Supplementary Note: Stepwise changes to a nanobody against an antitoxin Xre/MbcA/ParS toxin-binding domain-containing protein

The target is the antitoxin Xre/MbcA/ParS toxin-binding domain-containing protein from Vibrio parahaemolyticus, and the binder is a nanobody; both are numbered sequentially along the chains shown.

Target sequence: MAIGRYTVTYEMILNHCWHIVRLWGCSIEQFGGMLNVDLGDLVSDKSYLEVLQREQIIRMKCIVQIKVALERLFTNEENVNGFMRMQNDSNFFKGGTPLELIESCSLEQFQIVANHIKALSLGN

Starting nanobody, the first template: QVQLVESGGGSVQAGGSLRLSCAASGVIFRLSFMGWFRQAPGKQREFVAAIHLKFGKKYYADSVKGRFTITRDNAKNTMYLQMDSLKPEDTAVYYCNAIELTMDPLYVQYWGQGTQVTVSS

The predicted pose of the binder on its target:
Amino acid sequence: MAIGRYTVTYEMILNHCWHIVRLWGCSIEQFGGMLNVDLGDLVSDKSYLEVLQREQIIRMKCIVQIKVALERLFTNEENVNGFMRMQNDSNFFKGGTPLELIESCSLEQFQIVANHIKALSLGN
Amino acid sequence: QVQLVESGGGSVQAGGSLRLSCAASGVIFRLSFMGWFRQAPGKQREFVAAIHLKFGKKYYADSVKGRFTITRDNAKNTMYLQMDSLKPEDTAVYYCNAIELTMDPLYVQYWGQGTQVTVSS
């Protein structure tokens, strides 16, 4: 069975997301946690169709949403890449890092965090 | 908006080579990927090759791996597809493609009008 163009596109987006979170300071293990996938599946010869299900696609959308929002919020690349790993004492993050909230979380929590950061970027 | 213009198509004998070009213009700094798809008559459009515009990772369909090479000239905003060891089954219209990653939808695609490649036995 030939793999269709959608499968290749999601592989490309997966690798794009890896480059994003690596700049945040994430290990490949933390990236696996963000996607709710086994680290072995990320580095294996397994078909991307088996690994990248609906949940993983939504989690990748959250990563892209956060990156785009941070680029709107900050002009300095150090701040764009550093926000997620820095302690944040706002009412939402309560002295933890934004990264802590998403590196091993439910899909719903990931979406809540992504939406919060999006709201910050829109002047809220 | 983004405009993509292909060139370099033509007719060659099997075993020959061609180089396709795709010039990008418009709001091109928002693009994450550029690549090539192809469509033979009566068949669905299929992926050929792609390149990540910032990180440089290249992707190839199994059917062209080892024979086709995708490259990019950032100064000219132009992507190339070097096609070597061409086969009759490579005959198709080749389309330049670009992908912008966004908050919603996850991605938006842009397409050129296509350039014909014909490989004779």
């Amino acid at each position: 069975m030939a793999i269709g163009r959608y499968t290749v596109t999601y592989e490309m987006i997966l690798n794009h997301c890896w480059h994003i979170v690596r700049l945040w300071g994430c290990s490949i293990e933390q990236f696996g946690g963000m996607l709710n996938v086994d680290l072995g599946d990320l580095v294996s010869d397994k078909s991307y169709l088996e690994v990248l299900q609906r949940e993983q696609i939504i989690r990748m959308k959250c990563i892209v949403q956060i990156k785009v929002a941070l680029e709107r919020l900050f002009t300095n690349e150090e701040n764009v890449n550093g926000f997620m790993r820095m302690q944040n004492d706002s009412n939402f993050f309560k002295g933890g890092t934004p990264l802590e909230l998403i590196e091993s979380c439910s899909l719903e929590q990931f979406q809540i965090v992504a939406n919060h950061i999006k709201a910050l970027s829109l002047g809220n | 908006q983004v405009q993509l213009v292909e060139s370099g198509g033509g007719s060659v004998q099997a075993g020959g080579s061609l180089r396709l070009s795709c010039a990008a213009s418009g709001v091109i700094f928002r693009l994450s990927f550029m690549g090539w798809f192809r469509q033979a008559p009566g068949k669905q459009r299929e992926f050929v090759a792609a390149i990540h515009l910032k990180f440089g990772k290249k992707y190839y369909a199994d059917s062209v791996k080892g024979r086709f090479t995708i490259t990019r000239d950032n100064a000219k905003n132009t992507m190339y597809l070097q096609m070597d060891s061409l086969k009759p089954e490579d005959t198709a219209v080749y389309y330049c493609n670009a992908i912008e990653l966004t908050m919603d939808p996850l991605y938006v695609q842009y397409w050129g009008q296509g350039t014909q490649v014909t490989v004779s036995s």

Every structure, contact and effect on binding described here comes from computational prediction, not from experiment, and is best read as a reasonable guess.

1. F55Y/Y59L vs. the template (binding): a predicted advantage to the template. Both changes lie in CDR2. In the template, binder F55 packs against target H19, and Y55 keeps that contact. Binder Y59 packs on target E11 and M12 and hydrogen-bonds to N15, whereas L59 only grazes V8, E11 and M12. Leucine cannot replace tyrosine's hydrogen bond, which may explain the drop, although the pair does not separate the two effects. The template stays the starting nanobody.

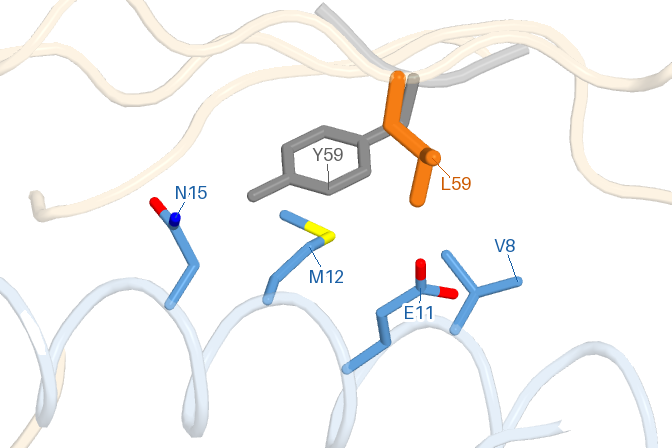
Close-up of Y59L, with target residues V8, E11, M12 and N15. The close-ups each come from a single predicted structure, whose polar contacts are dashed; the text counts only contacts that most of the models share.

2. The T102Y mutant looks like a worse binder than the template in the predictions. Binder residue 102, in CDR3, makes only slight contact with target V64, as threonine or as tyrosine. Nearby, binder D104 gains a salt bridge with target K61, but K57 no longer packs on N15 and M103 no longer packs on A69. The larger side chain finds no new partner of its own, and its bulk may disturb its neighbors. The template is unchanged.

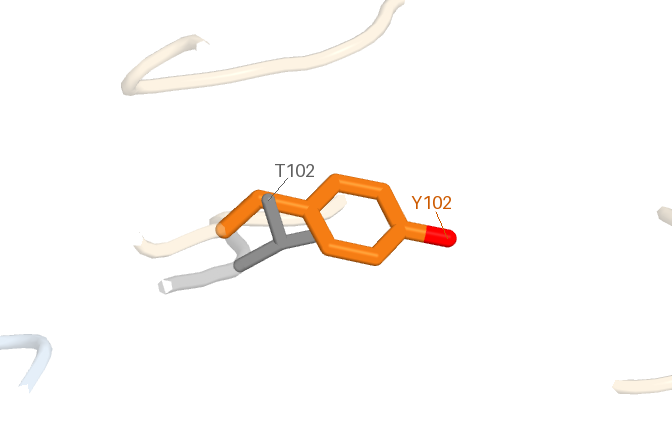
Close-up of T102Y, where no target residue is close enough to be drawn.

3. If the binder takes on Y107F/Q109E, its engagement with the target will likely be enhanced. Both positions are in CDR3. Y107 packs on target T9 and I13; F107 keeps both and adds Y6 and Y10. Q109 has no steady target contact, while E109 lightly touches Y6. Losing the tyrosine hydroxyl probably suits this largely aromatic and aliphatic surface, but the two changes arrive together, so the gain cannot be assigned to either one. This double mutant becomes the template.

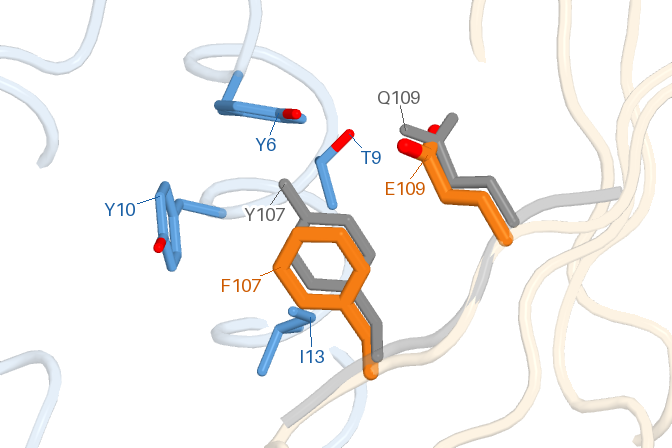
Close-up of Y107F/Q109E, with target residues Y6, T9, Y10 and I13.

4. The complex between the target and the P105K mutant is predicted to bind about as tightly as the template. P105, in CDR3, has no steady target contact, and K105 makes only a glancing one with target K61. Around it, binder D104 gains a backbone hydrogen bond to K61 and a salt bridge with K118, and L106 gains packing on Y10, while Y59 loses its packing on E11. Placing one lysine beside another is unfavorable, which may offset the gains. The template is kept.

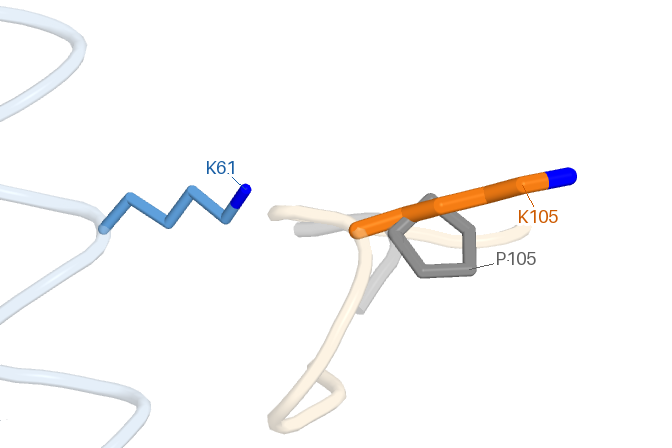
Close-up of P105K, with target residue K61.

5. Against the target, the I28V/P105K mutant is expected to perform on par with the template. Binder residue 28, in CDR1, has no steady target contact as isoleucine or as valine. K105 again just reaches K61, with D104 gaining its salt bridge to target K118 and L106 its packing on Y10. Trimming a small aliphatic side chain away from the interface would be expected to matter little, and the result agrees with that of P105K alone. The template is kept.

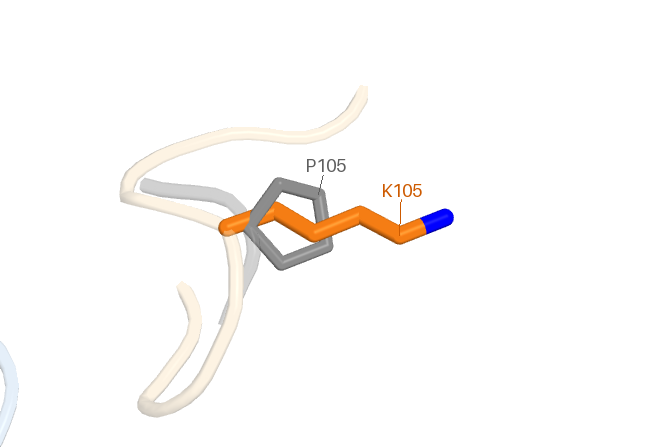
Close-up of P105K in the I28V/P105K mutant, where no target residue is close enough to be drawn.

6. The interaction made by the F33N/F55Y mutant is predicted to lose much of its strength against the template. F33, in CDR1, packs on target M12, and N33 still does. In CDR2, Y55 holds the same contact with H19 as F55. Elsewhere, binder M103 loses its packing on target R72. The contact list changes too little to account for so large a drop. A plausible reason is that polar asparagine is a poor substitute for phenylalanine against methionine, though F55Y may contribute. The template is kept.

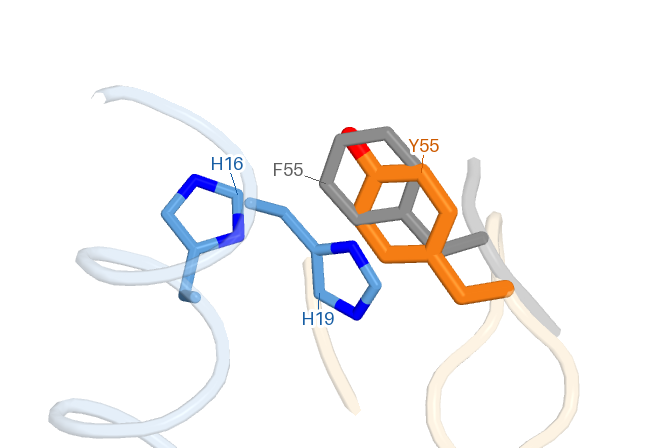
Close-up of F55Y, with target residues H16 and H19.

7. L106Y vs. the template (binding): a predicted advantage to the template. L106, in CDR3, packs on target I13, K61 and V64. Y106 retains K61 and V64 but loses I13, the modelled pose shifts, and binder K54 gives up a salt bridge with target E77. Tyrosine is larger and more polar than leucine, so it may fit less well among these mostly aliphatic side chains. The template is kept.

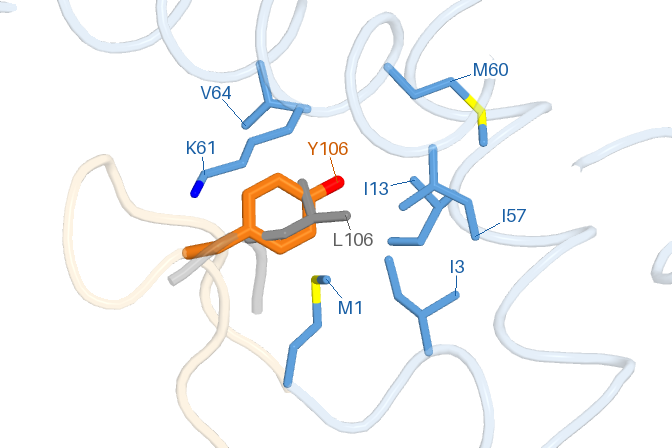
Close-up of L106Y, with target residues M1, I3, I13, I57, M60, K61 and V64.

8. The F107G mutant looks like a far worse binder than the template, according to the predictions. F107, in CDR3, packs on target Y6, T9, Y10 and I13; G107 has no steady target contact at all. Binder F33 gains packing on H16 and I99 on V8, but F47 loses V8, and M103 loses both A69 and R72. Glycine has no side chain with which to fill the space left by the aromatic ring, the likely source of the loss. The template is kept.

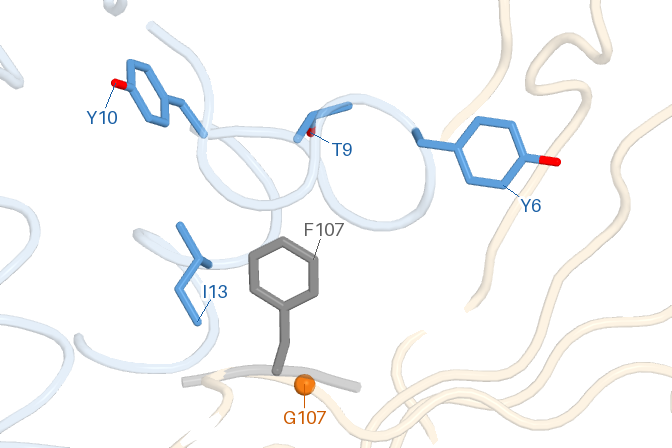
Close-up of F107G, with target residues Y6, T9, Y10 and I13.

9. If the binder takes on D104W, its engagement with the target will likely be impaired. D104, in CDR3, has no steady contact in the template, whereas W104 packs on target K61. A new contact therefore accompanies a poorer prediction. One possible reason is charge: the change removes an acidic side chain from a region containing target lysines K61 and K118, both of which D104 pairs with in some of the earlier mutants. The template is kept.

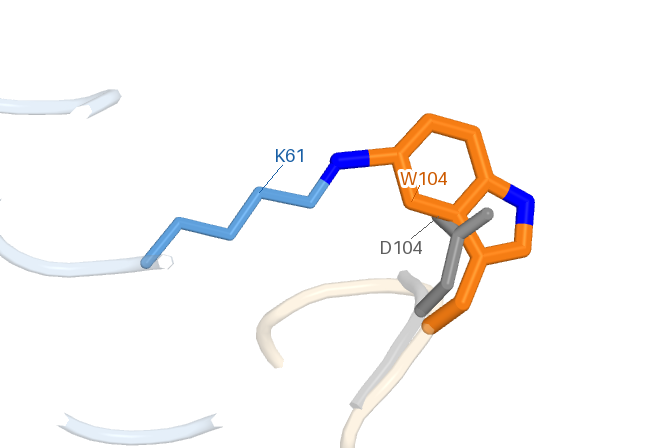
Close-up of D104W, with target residue K61.

10. The complex between the target and the H52D mutant is predicted to bind more tightly than the template. H52, in CDR2, both hydrogen-bonds to and packs on target H16; D52 keeps the hydrogen bond without the packing. Binder F33 now also packs on I13 and H16, and K54 forms a salt bridge with target E71. An acidic side chain is a good polar partner for histidine, and its smaller size may leave room for F33. H52D is the only change here, so the predicted gain belongs to it. This mutant, which also carries F107 and E109, becomes the template.

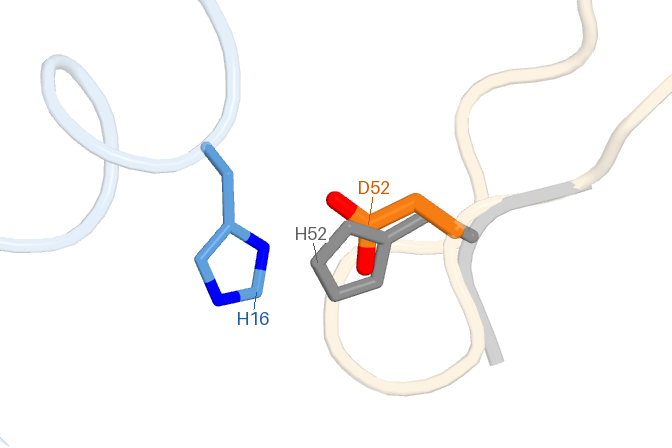
Close-up of H52D, with target residue H16.

11. Against the target, the K57L mutant is expected to perform on par with the template. K57, in CDR2, makes only slight contact with target N15, and L57 makes similarly slight contact with N15 and H19. Lysine's charge has no salt-bridge partner here and leucine gains no firm packing, so little is likely to be won or lost at this position. The template is kept.

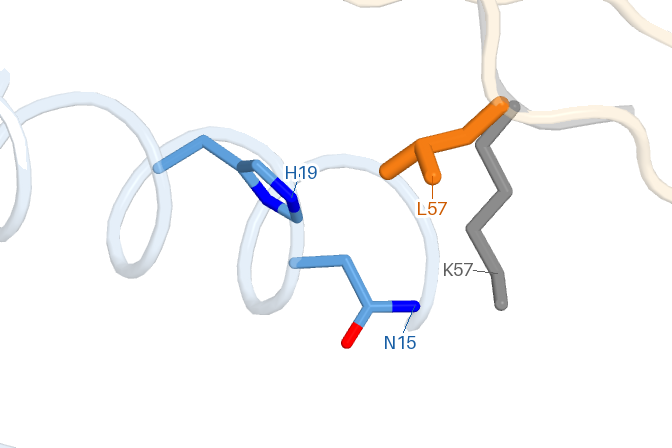
Close-up of K57L, with target residues N15 and H19.

12. The interaction made by the F55L/F107M mutant is predicted to lose strength against the template. In CDR2, F55 packs on target H16, H19, I20 and L23, while L55 holds only H19. In CDR3, M107 keeps T9, Y10 and I13 but loses Y6. Binder F37 gains packing on R5, whereas K54 loses its salt bridge with E71 and L106 its packing on Y10. Both replacements give up an aromatic ring and some contact, so either could be responsible. The template is kept.

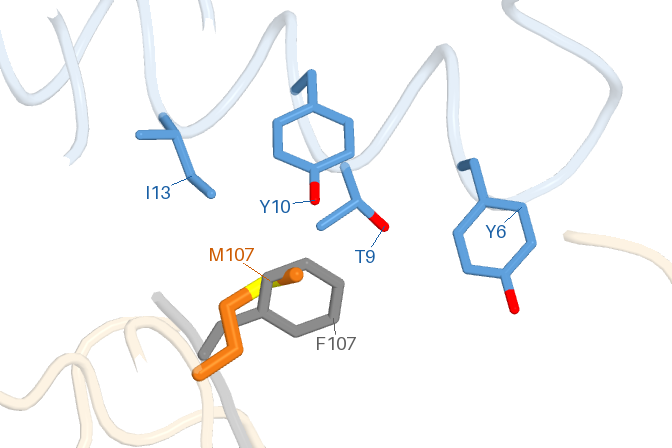
Close-up of F107M, with target residues Y6, T9, Y10 and I13.

13. L106P vs. the template (binding): a predicted advantage to the template. L106 now packs on target Y10, I13, K61 and V64; P106 retains only K61. Binder K54 gains packing on H16, but F107 loses Y6. Proline is smaller and more rigid than leucine, so it probably cannot fill the same hydrophobic space. The template is kept.

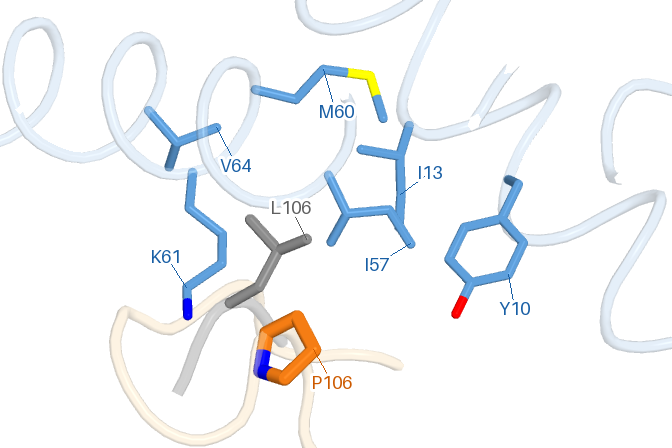
Close-up of L106P, with target residues Y10, I13, I57, M60, K61 and V64.

14. The S32R/F33W mutant looks like a far worse binder than the template in the predictions. Both changes are in CDR1. S32 only grazes target H16, while R32 packs on it. W33 keeps the contacts of F33 with M12, I13 and H16, and binder F55 loses I20. These contacts do not explain a drop of this size. The added bulk at two adjacent positions may strain the fit, but the changes are not separated. The template is kept.

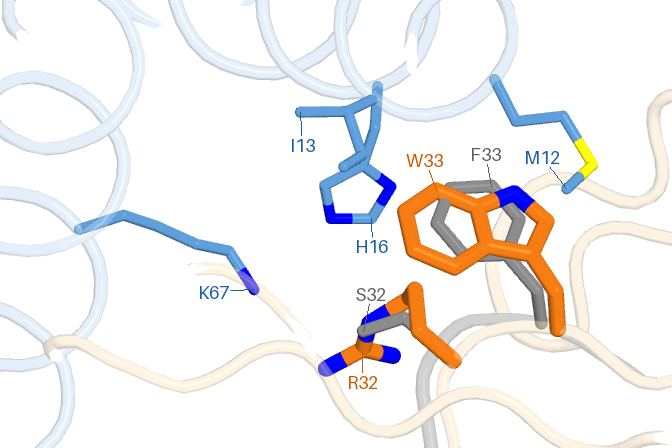
Close-up of S32R/F33W, with target residues M12, I13, H16 and K67.

15. If the binder takes on E109W, its engagement with the target will likely be impaired. E109, in CDR3, lightly touches target Y6, whereas W109 packs on T9, and binder Y59 gains packing on V8. In exchange, L106 loses Y10 and I13, and F107 loses Y6. The bulky tryptophan probably gains its own contact at the expense of its hydrophobic neighbors. The template is kept.

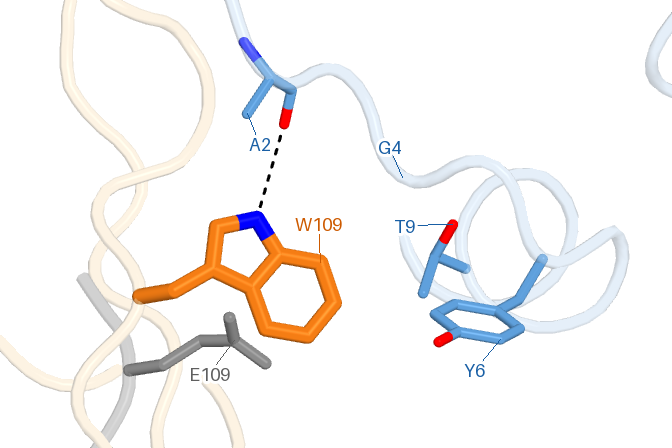
Close-up of E109W, with target residues A2, G4, Y6 and T9.

16. The complex between the target and the Y59H/E109V mutant is predicted to bind about as tightly as the template. In CDR2, Y59 packs on target E11 and M12 and hydrogen-bonds to N15; H59 keeps only M12. In CDR3, V109 loses the light touch on Y6. The lost contacts would suggest a weaker complex, yet none is predicted, and the contacts do not show why. One change may offset the other. The template is kept.

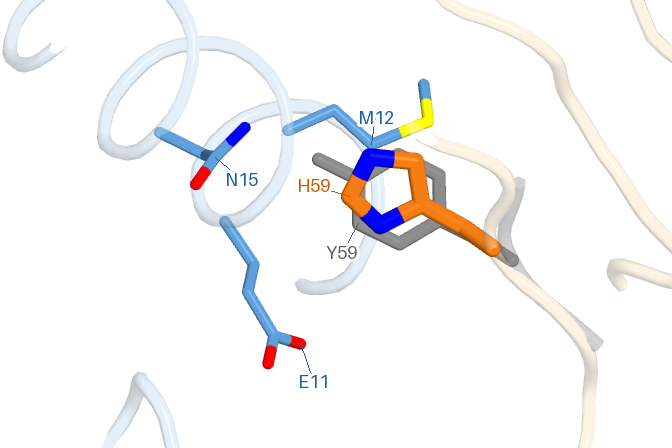
Close-up of Y59H, with target residues E11, M12 and N15.

The best design overall is therefore the starting nanobody with H52D/Y107F/Q109E, predicted to bind far better than the start.

Final nanobody: QVQLVESGGGSVQAGGSLRLSCAASGVIFRLSFMGWFRQAPGKQREFVAAIDLKFGKKYYADSVKGRFTITRDNAKNTMYLQMDSLKPEDTAVYYCNAIELTMDPLFVEYWGQGTQVTVSS

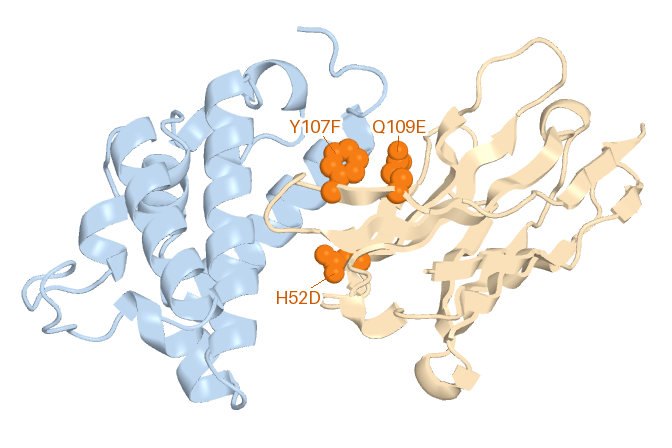
The whole final complex, with the target in pale blue, the binder in pale orange and the changed side chains H52D, Y107F and Q109E as orange spheres.

Taken together, the predictions favor a binder that lays a hydrophobic, partly aromatic surface across the target's helices. Binder position 107 favors phenylalanine, facing target Y6, T9, Y10 and I13; glycine there is strongly disfavored, and methionine fares worse in a pair. Position 106 favors leucine, against Y10, I13, K61 and V64, over tyrosine or proline. Position 33 appears to want phenylalanine, near M12, I13 and H16, though both alternatives were tried only alongside other changes. The same doubt applies to phenylalanine at 55, beside H16, H19, I20 and L23.

Polar groups help where they have a partner. Aspartate at 52 suits target H16, and an acidic residue at 104 seems preferable to tryptophan near K61 and K118. At 59, tyrosine offers packing and a hydrogen bond to N15, but the tolerated histidine pair leaves its importance unsettled. Positions 57 and 105 tolerate the changes tried, with little to gain. What the predictions advise against is added bulk at 102 or 109, and loss of the side chain at 107. A new contact is not enough in itself if neighboring residues lose theirs.